The target is an RNase H type-1 domain-containing protein from Enterococcaceae: MLKIFTDAATNLERSGGGIVIISDKQKQLAIPMTEKNNHQAELAVILYALNYLVDHQLNDQSVLLYSDSKTAIKILDQGQTKNKLFLPYLSEFNELAPLFPLLILQWIPEAKNKGADNLARQGLRKEL

The starting binder is a 122-residue nanobody: QVQLVETGGGLVQPGGSLRLSCTASGYLFGFLNMNWVRQAPGKGLEWLSGIRGPENITYYVDSVKGRFTISRDNAKNTLYLQMNSLQPDDTAVYFCARFYGRGDDVSSAKYWGQGTQVTVSS

In silico complex, binder last:
Amino acid sequence: MLKIFTDAATNLERSGGGIVIISDKQKQLAIPMTEKNNHQAELAVILYALNYLVDHQLNDQSVLLYSDSKTAIKILDQGQTKNKLFLPYLSEFNELAPLFPLLILQWIPEAKNKGADNLARQGLRKEL
Amino acid sequence: QVQLVETGGGLVQPGGSLRLSCTASGYLFGFLNMNWVRQAPGKGLEWLSGIRGPENITYYVDSVKGRFTISRDNAKNTLYLQMNSLQPDDTAVYFCARFYGRGDDVSSAKYWGQGTQVTVSS
């Protein structure tokens, strides 16, 4: 089983993503991103984490992904949104989700997601 | 609505160079698993090179290593293939593709561009 923590940090011009992947070892990623909208940034970092797992052939196991974004979790769990800004992210999720035997998205409080938050702030300072 | 559009193909003499571009519509470009694939006349698809995020890790098939360079500009949603020292055997239609999974397995490709023709001939 993989446990994944994601978080995003935004400013008026861009965002940063933070990803912690926990198995026998811990992998940490700090990612510069282009999303200015905080909800888009939270969706993007989740999708980033799932793409990373697929591309590294780590998707052959159960995955439990934690986010402190209720909005992102709700959109992905419900599989629909009226906001066209989020539709492309949902479409990508629908491509990725079937590639996992078991994928569980769970909300956690911000106070329990500080590792991913720190990485998101680092990502915000990186060049694209 | 993922669209990929290749440009930059053309006719070039042996030993010449070309730079192909692939512009992606949409989002999340900087961490996509993007790849170049070609199809020579009468041949199957041949994977050439891939780049994946966030680290921009690159890989190449042995036959192009040292001559071709994959890169991308995430701000412009554009993937590049710089091709140097071109030979007649490099004549093919060149495609960019979005992969899910292994780079050397073209069945991992989900979204394809229309292709751009590269012809290396005197």

The site is mostly helical. One target helix presents Tyr48, Asn51, Asp55 and His56, another presents Glu92, Glu95, Leu96 and Leu99, and a strand adds Lys27, Leu29 and Ile31. The nanobody starts with CDR1 across both helices, CDR2 between the first helix and the strand, and CDR3 around the glutamates. Numbering is sequential along each chain and follows no antibody scheme.

All structures and outcomes here are predictions from a structural model, plausible but untested by experiment. Each mutant is built on the template, the best design so far.

## Mutant 1: L32G and R52I

With L32G and R52I, the nanobody is predicted to bind much more tightly, and this becomes the template. In CDR2, Arg52 hydrogen-bonds to the backbone of target Asp55 and lies against target His56, whereas Ile52 simply rests on the aspartate. CDR1 position 32 has no stable target contact before or after, so any benefit from glycine probably comes through loop shape. The two contributions cannot be separated.

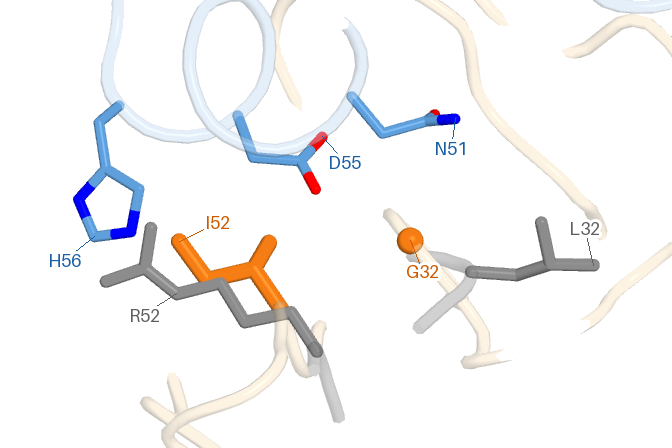
R52I and L32G, with old side chains in gray, new ones in orange, and target Asn51, Asp55 and His56 in blue. These views use one predicted model apiece and draw its polar contacts as dashes; only those that persist from model to model count as bonds in the text.

## Mutant 2: I57T and K110R

I57T with K110R is predicted to be neutral, so the template stays. In CDR3, arginine preserves the salt bridge from Lys110 to target Glu95, suggesting that either positive side chain serves. In CDR2, Thr57 gives up only a glancing contact with target His56.

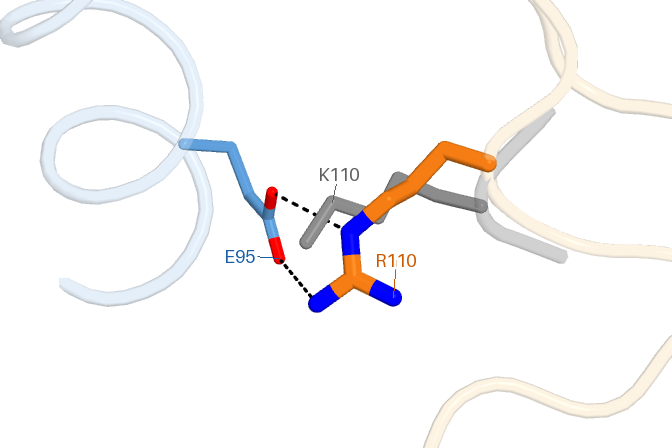
K110R beside target Glu95.

## Mutant 3: G32F and G53R

Predicted binding is far weaker with G32F and G53R. The nanobody cannot be placed reliably, so the new contacts are unknown. Its Gly53 grazes target Tyr52, Asp55 and His56, and there may be no room there for arginine.

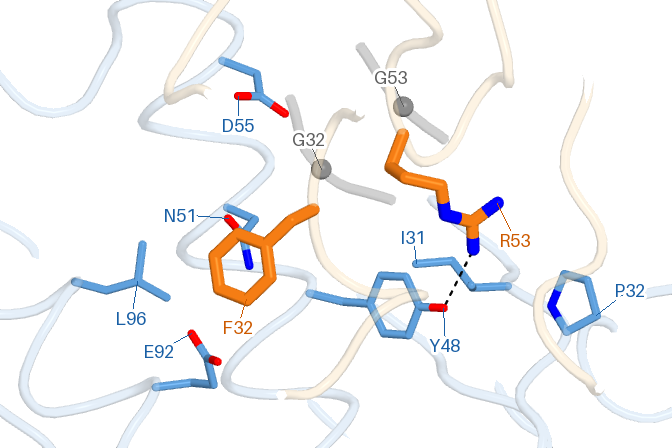
G53R and G32F among target residues including Tyr48, Asn51, Asp55 and Glu92.

## Mutant 4: E55V and Y100I

The E55V and Y100I mutant comes out far behind in the prediction. Valine removes the salt bridge from CDR2 Glu55 to target Lys27. In CDR3, Tyr100 hydrogen-bonds to target Glu92 and lies across target Glu92, Glu95 and Leu96, while isoleucine keeps only the Glu95 contact. Binder Arg98 also loses its hydrogen bond to target Asn51. Either mutation could be costly.

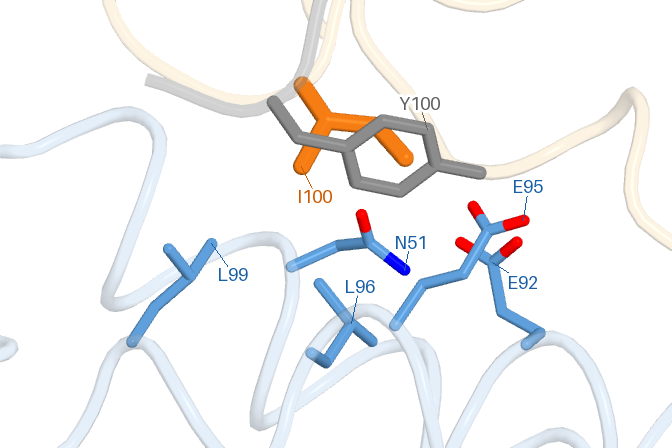
Y100I with target Asn51, Glu92, Glu95, Leu96 and Leu99.

## Mutant 5: G32H and E55W

Together, G32H and E55W are predicted to be strongly deleterious. No trustworthy binding arrangement emerges, leaving only chemical inference: tryptophan cannot replace the charge that pairs with target Lys27, and histidine adds bulk where CDR1 may favor glycine.

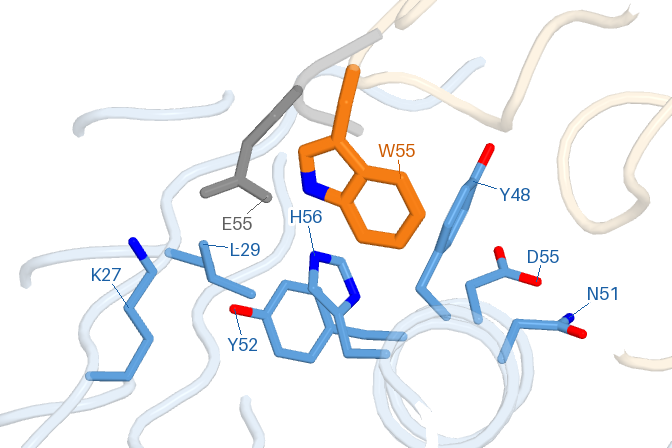
E55W amid target residues including Lys27, Leu29, Tyr52 and His56.

## Mutant 6: Y100F and G101D

Y100F plus G101D gives much weaker predicted binding. Lacking the hydroxyl, Phe100 loses the hydrogen bond to target Glu92 and sits against target Glu95 and Leu99. Binder Gly101 skims target Val54, while Asp101 skims target Gln57 and brings negative charge toward an already acidic surface. New packing by binder Phe29 on target Ala44, Leu47 and Glu92 apparently does not compensate.

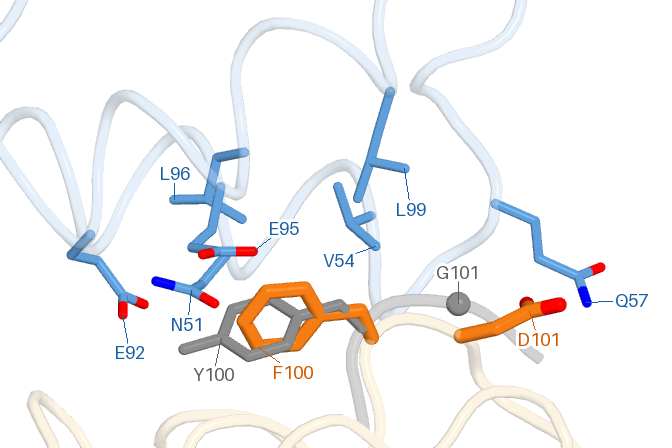
Y100F and G101D with target residues including Val54, Gln57, Glu92, Glu95 and Leu99.

## Mutant 7: G32N and P54V

The mutant carrying G32N and P54V is predicted to bind more weakly. In CDR2, Val54 retains proline's packing on target Leu29, Ile31 and Tyr52 and adds target Tyr48, while binder Asn32 just reaches target Glu92. Although binder Lys110 loses its packing on target Glu95, the contacts do not readily explain the result. Proline and glycine may help set the loop conformations.

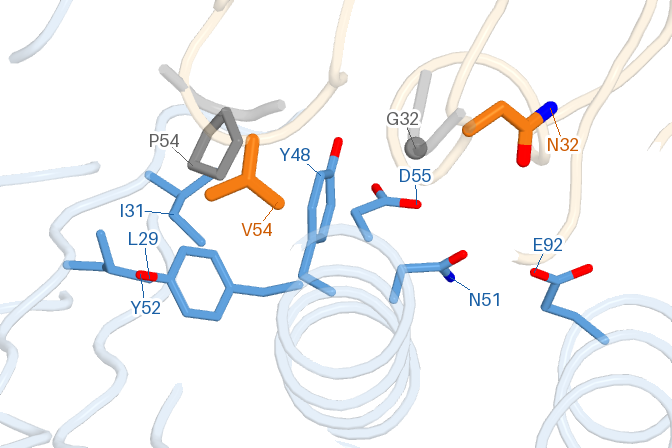
P54V and G32N with target residues including Leu29, Ile31, Tyr48, Tyr52 and Glu92.

## Mutant 8: G32N and I52T

Pairing G32N with I52T puts the design far behind in the prediction, with its position on the target uncertain. Threonine is smaller and more polar than isoleucine and may sit less well against target Asp55, though losing the binder's Gly32 could also contribute.

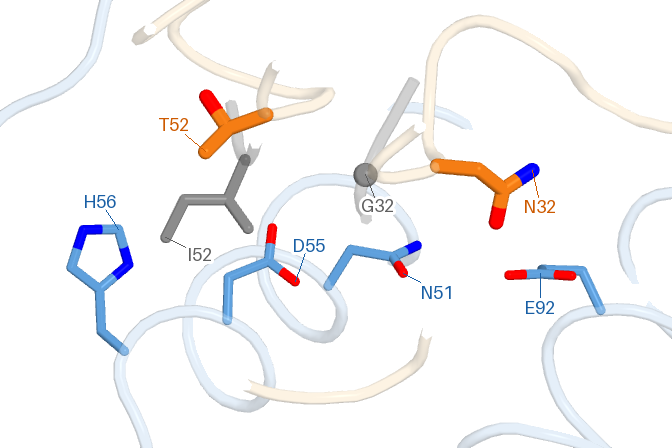
I52T and G32N with target Asn51, Asp55, His56 and Glu92.

## Mutant 9: Y100H and R102T

Predicted binding weakens sharply with Y100H and R102T. His100 packs against target Leu96 and Leu99 but lacks tyrosine's contacts with the target glutamates, including the hydrogen bond, perhaps because it is shorter. Binder position 102 remains at the fringe, near target Gln57. Elsewhere, binder Asn33 gains a backbone hydrogen bond to target Asp55, and binder Pro54 comes off target Ile31.

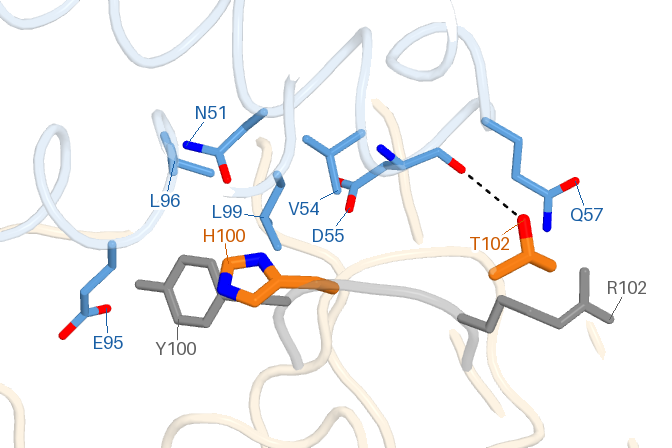
Y100H and R102T with target residues including Asp55, Gln57, Leu96 and Leu99.

## Mutant 10: Y27F and I57L

Y27F and I57L leave predicted binding essentially unchanged and are not kept. In CDR1, Tyr27 lies on target Leu47, Tyr89 and Glu92, while Phe27 makes no persistent contact. That packing may be dispensable here, or offset by binder Tyr100 reaching target Leu99. Like isoleucine, binder Leu57 only brushes target His56.

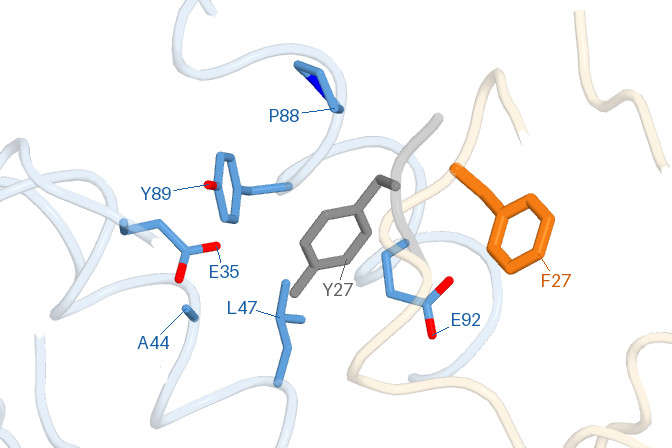
Y27F with target residues including Leu47, Pro88, Tyr89 and Glu92.

## Mutant 11: F29Y and K110H

The combination of F29Y and K110H is predicted to be deleterious. Histidine, mostly uncharged at neutral pH, offers target Glu95 a hydrogen bond in place of lysine's salt bridge and packing, a plausible cost. In CDR1, Tyr29 also loses phenylalanine's faint contacts with target Glu35 and Tyr48.

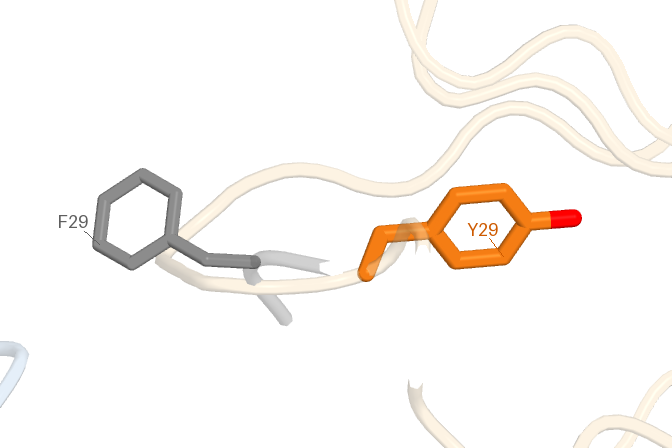
F29Y, with the old binder superimposed on the new pose.

## Mutant 12: F29N and N33W

With F29N and N33W, the design is predicted to bind far more weakly. Binder Asn33 only grazes target Asp55 in the template, whereas Trp33 packs against it and hydrogen-bonds with it, so these contacts do not explain the decline. Binder Asn29 loses only marginal contacts. Moving aromatic bulk within CDR1 may strain the loop.

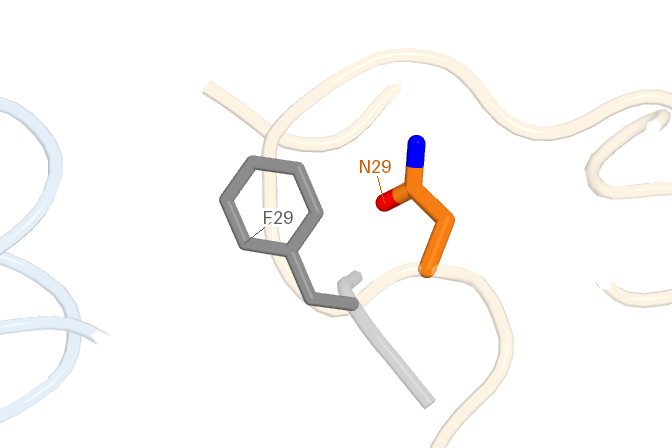
F29N, with the old binder overlaid on the new pose.

## Mutant 13: I52V and R98Y

I52V with R98Y comes out behind in the prediction. Val52 still rests on target Asp55, so suspicion falls on CDR3. There Arg98 hydrogen-bonds to target Asn51 and forms a salt bridge with target Glu92, while the uncharged tyrosine merely brushes the asparagine. Binder Tyr100 and Lys110 also stop packing against target Glu95.

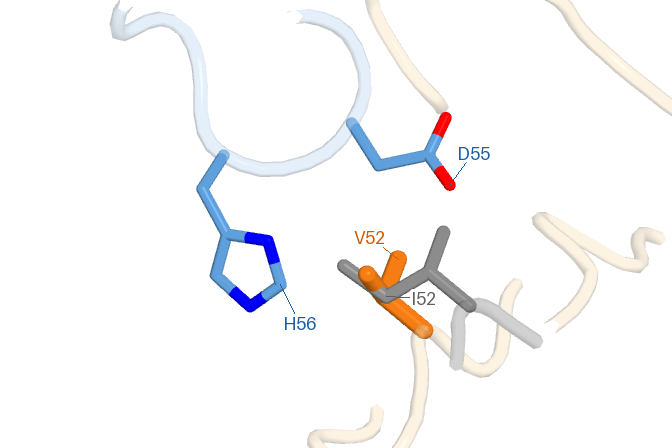
I52V beside target Asp55 and His56.

## Mutant 14: F29I and E55R

Predicted binding is much weaker for F29I with E55R, and the complex has no reliable geometry. Arginine reverses the charge facing target Lys27, probably turning attraction into repulsion. Replacing the binder's Phe29, which hardly meets the target, may add a separate cost.

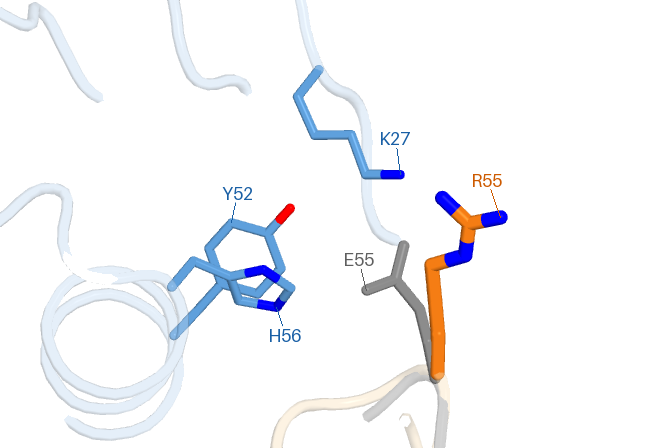
E55R, laid onto the earlier design's pose, with target Lys27, Tyr52 and His56.

## Mutant 15: G30F and N33G

G30F and N33G are predicted to be beneficial, and both enter the template. Where Asn33 makes only light contact, the backbone of Gly33 hydrogen-bonds to target Asp55. Mutants 9 and 12 have such a bond too, so it is not sufficient alone, but glycine may allow it with less strain. Binder Phe30, like the glycine before it, only skims target Tyr48, leaving its contribution unclear.

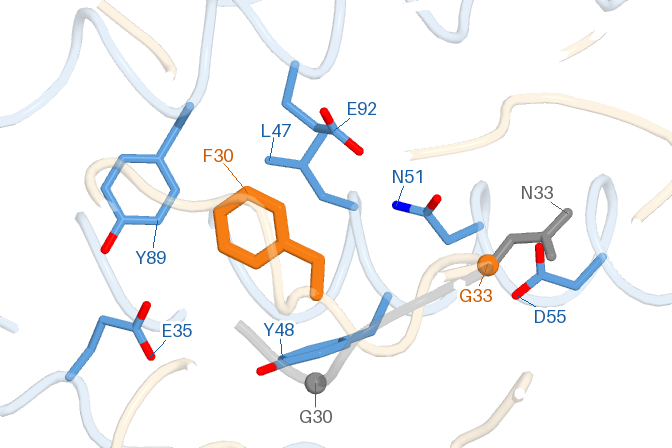
G30F and N33G with target residues including Tyr48, Asn51 and Asp55.

## Mutant 16: Y27F and G101Q

Adding Y27F and G101Q leaves the design far behind in the prediction. Phe27 keeps tyrosine's current contact with target Pro88 and adds target Tyr89. Gln101 trades glycine's light touch on target Val54 for packing on target Leu99. Hydrogen bonds disappear between binder Gly33 and target Asp55, and between binder Tyr111 and target Glu95. Since mutant 10 tolerates Y27F, albeit in another background, bulk at position 101 is the likelier cause.

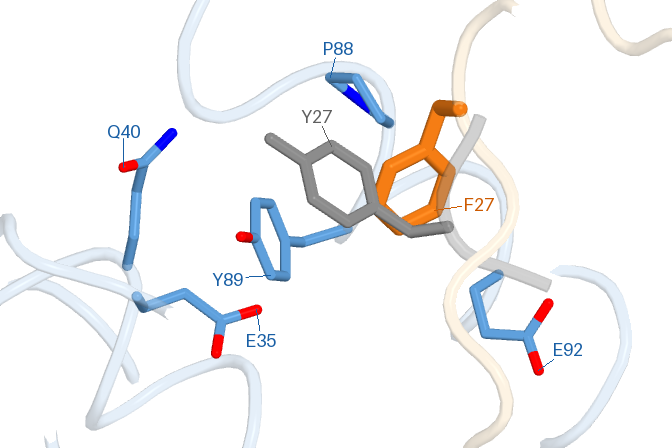
Y27F with target residues including Pro88, Tyr89 and Glu92.

## Mutant 17: I57E and G103T

The I57E and G103T mutant is predicted to bind more tightly, and both mutations are kept. Glu57 turns isoleucine's glancing contact with target His56 into a hydrogen bond, a natural pairing of carboxylate and imidazole. This is the likelier source of the gain, since CDR3 position 103 has no lasting target contact either way, though an indirect effect remains possible.

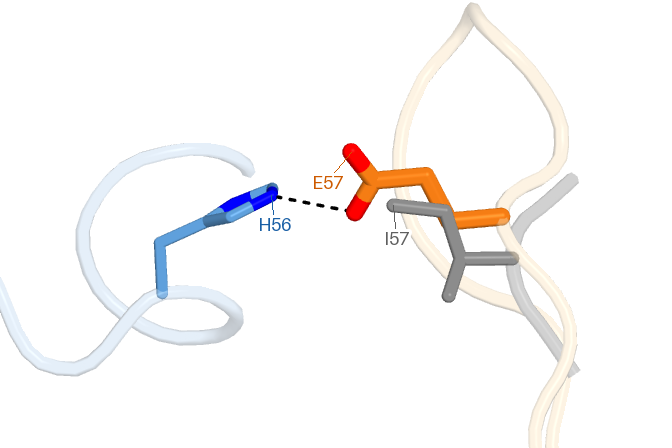
I57E beside target His56.

## What the target wants

Mutant 17 is the best design overall, carrying G30F, L32G, N33G, R52I, I57E and G103T, with far stronger predicted binding than the start and a confidently modelled interface.

Its sequence is: QVQLVETGGGLVQPGGSLRLSCTASGYLFFFGGMNWVRQAPGKGLEWLSGIIGPENETYYVDSVKGRFTISRDNAKNTLYLQMNSLQPDDTAVYFCARFYGRTDDVSSAKYWGQGTQVTVSS

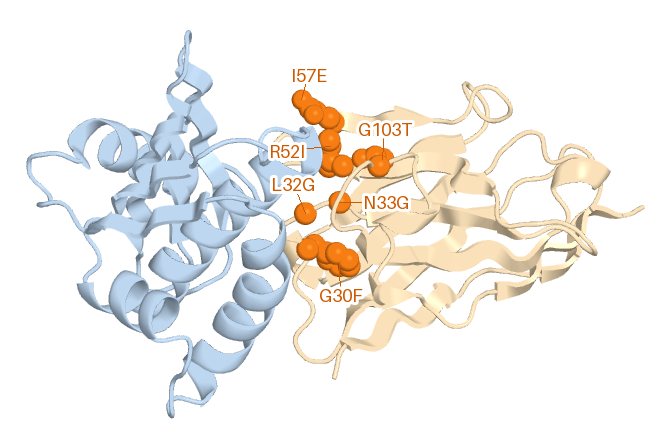
The final complex, with the target in pale blue, the binder in pale orange and side chains that differ from the start as orange spheres.

Because the mutations come in pairs, preferences at single positions are inferences. The predictions favor a CDR3 that complements the acidic helix: Arg98 bridging target Asn51 and Glu92, a positive residue at 110 and Tyr111 meeting target Glu95, and Tyr100 giving its hydroxyl to target Glu92 while packing against the neighboring leucines.

In CDR2, they favor compact nonpolar residues, Ile52 on target Asp55 and Pro54 on target Leu29 and Ile31, with glutamates at 55 and 57 facing target Lys27 and His56. In CDR1, the aromatic Phe31, never mutated here, packs across both helices, and glycines appear to suit positions 32 and 33.

The predictions disfavor designs that remove the binder's charges at 55, 98 or 110, replace its Tyr100, or put side chains on its glycines at 32, 53 or 101, even when extra packing appears elsewhere.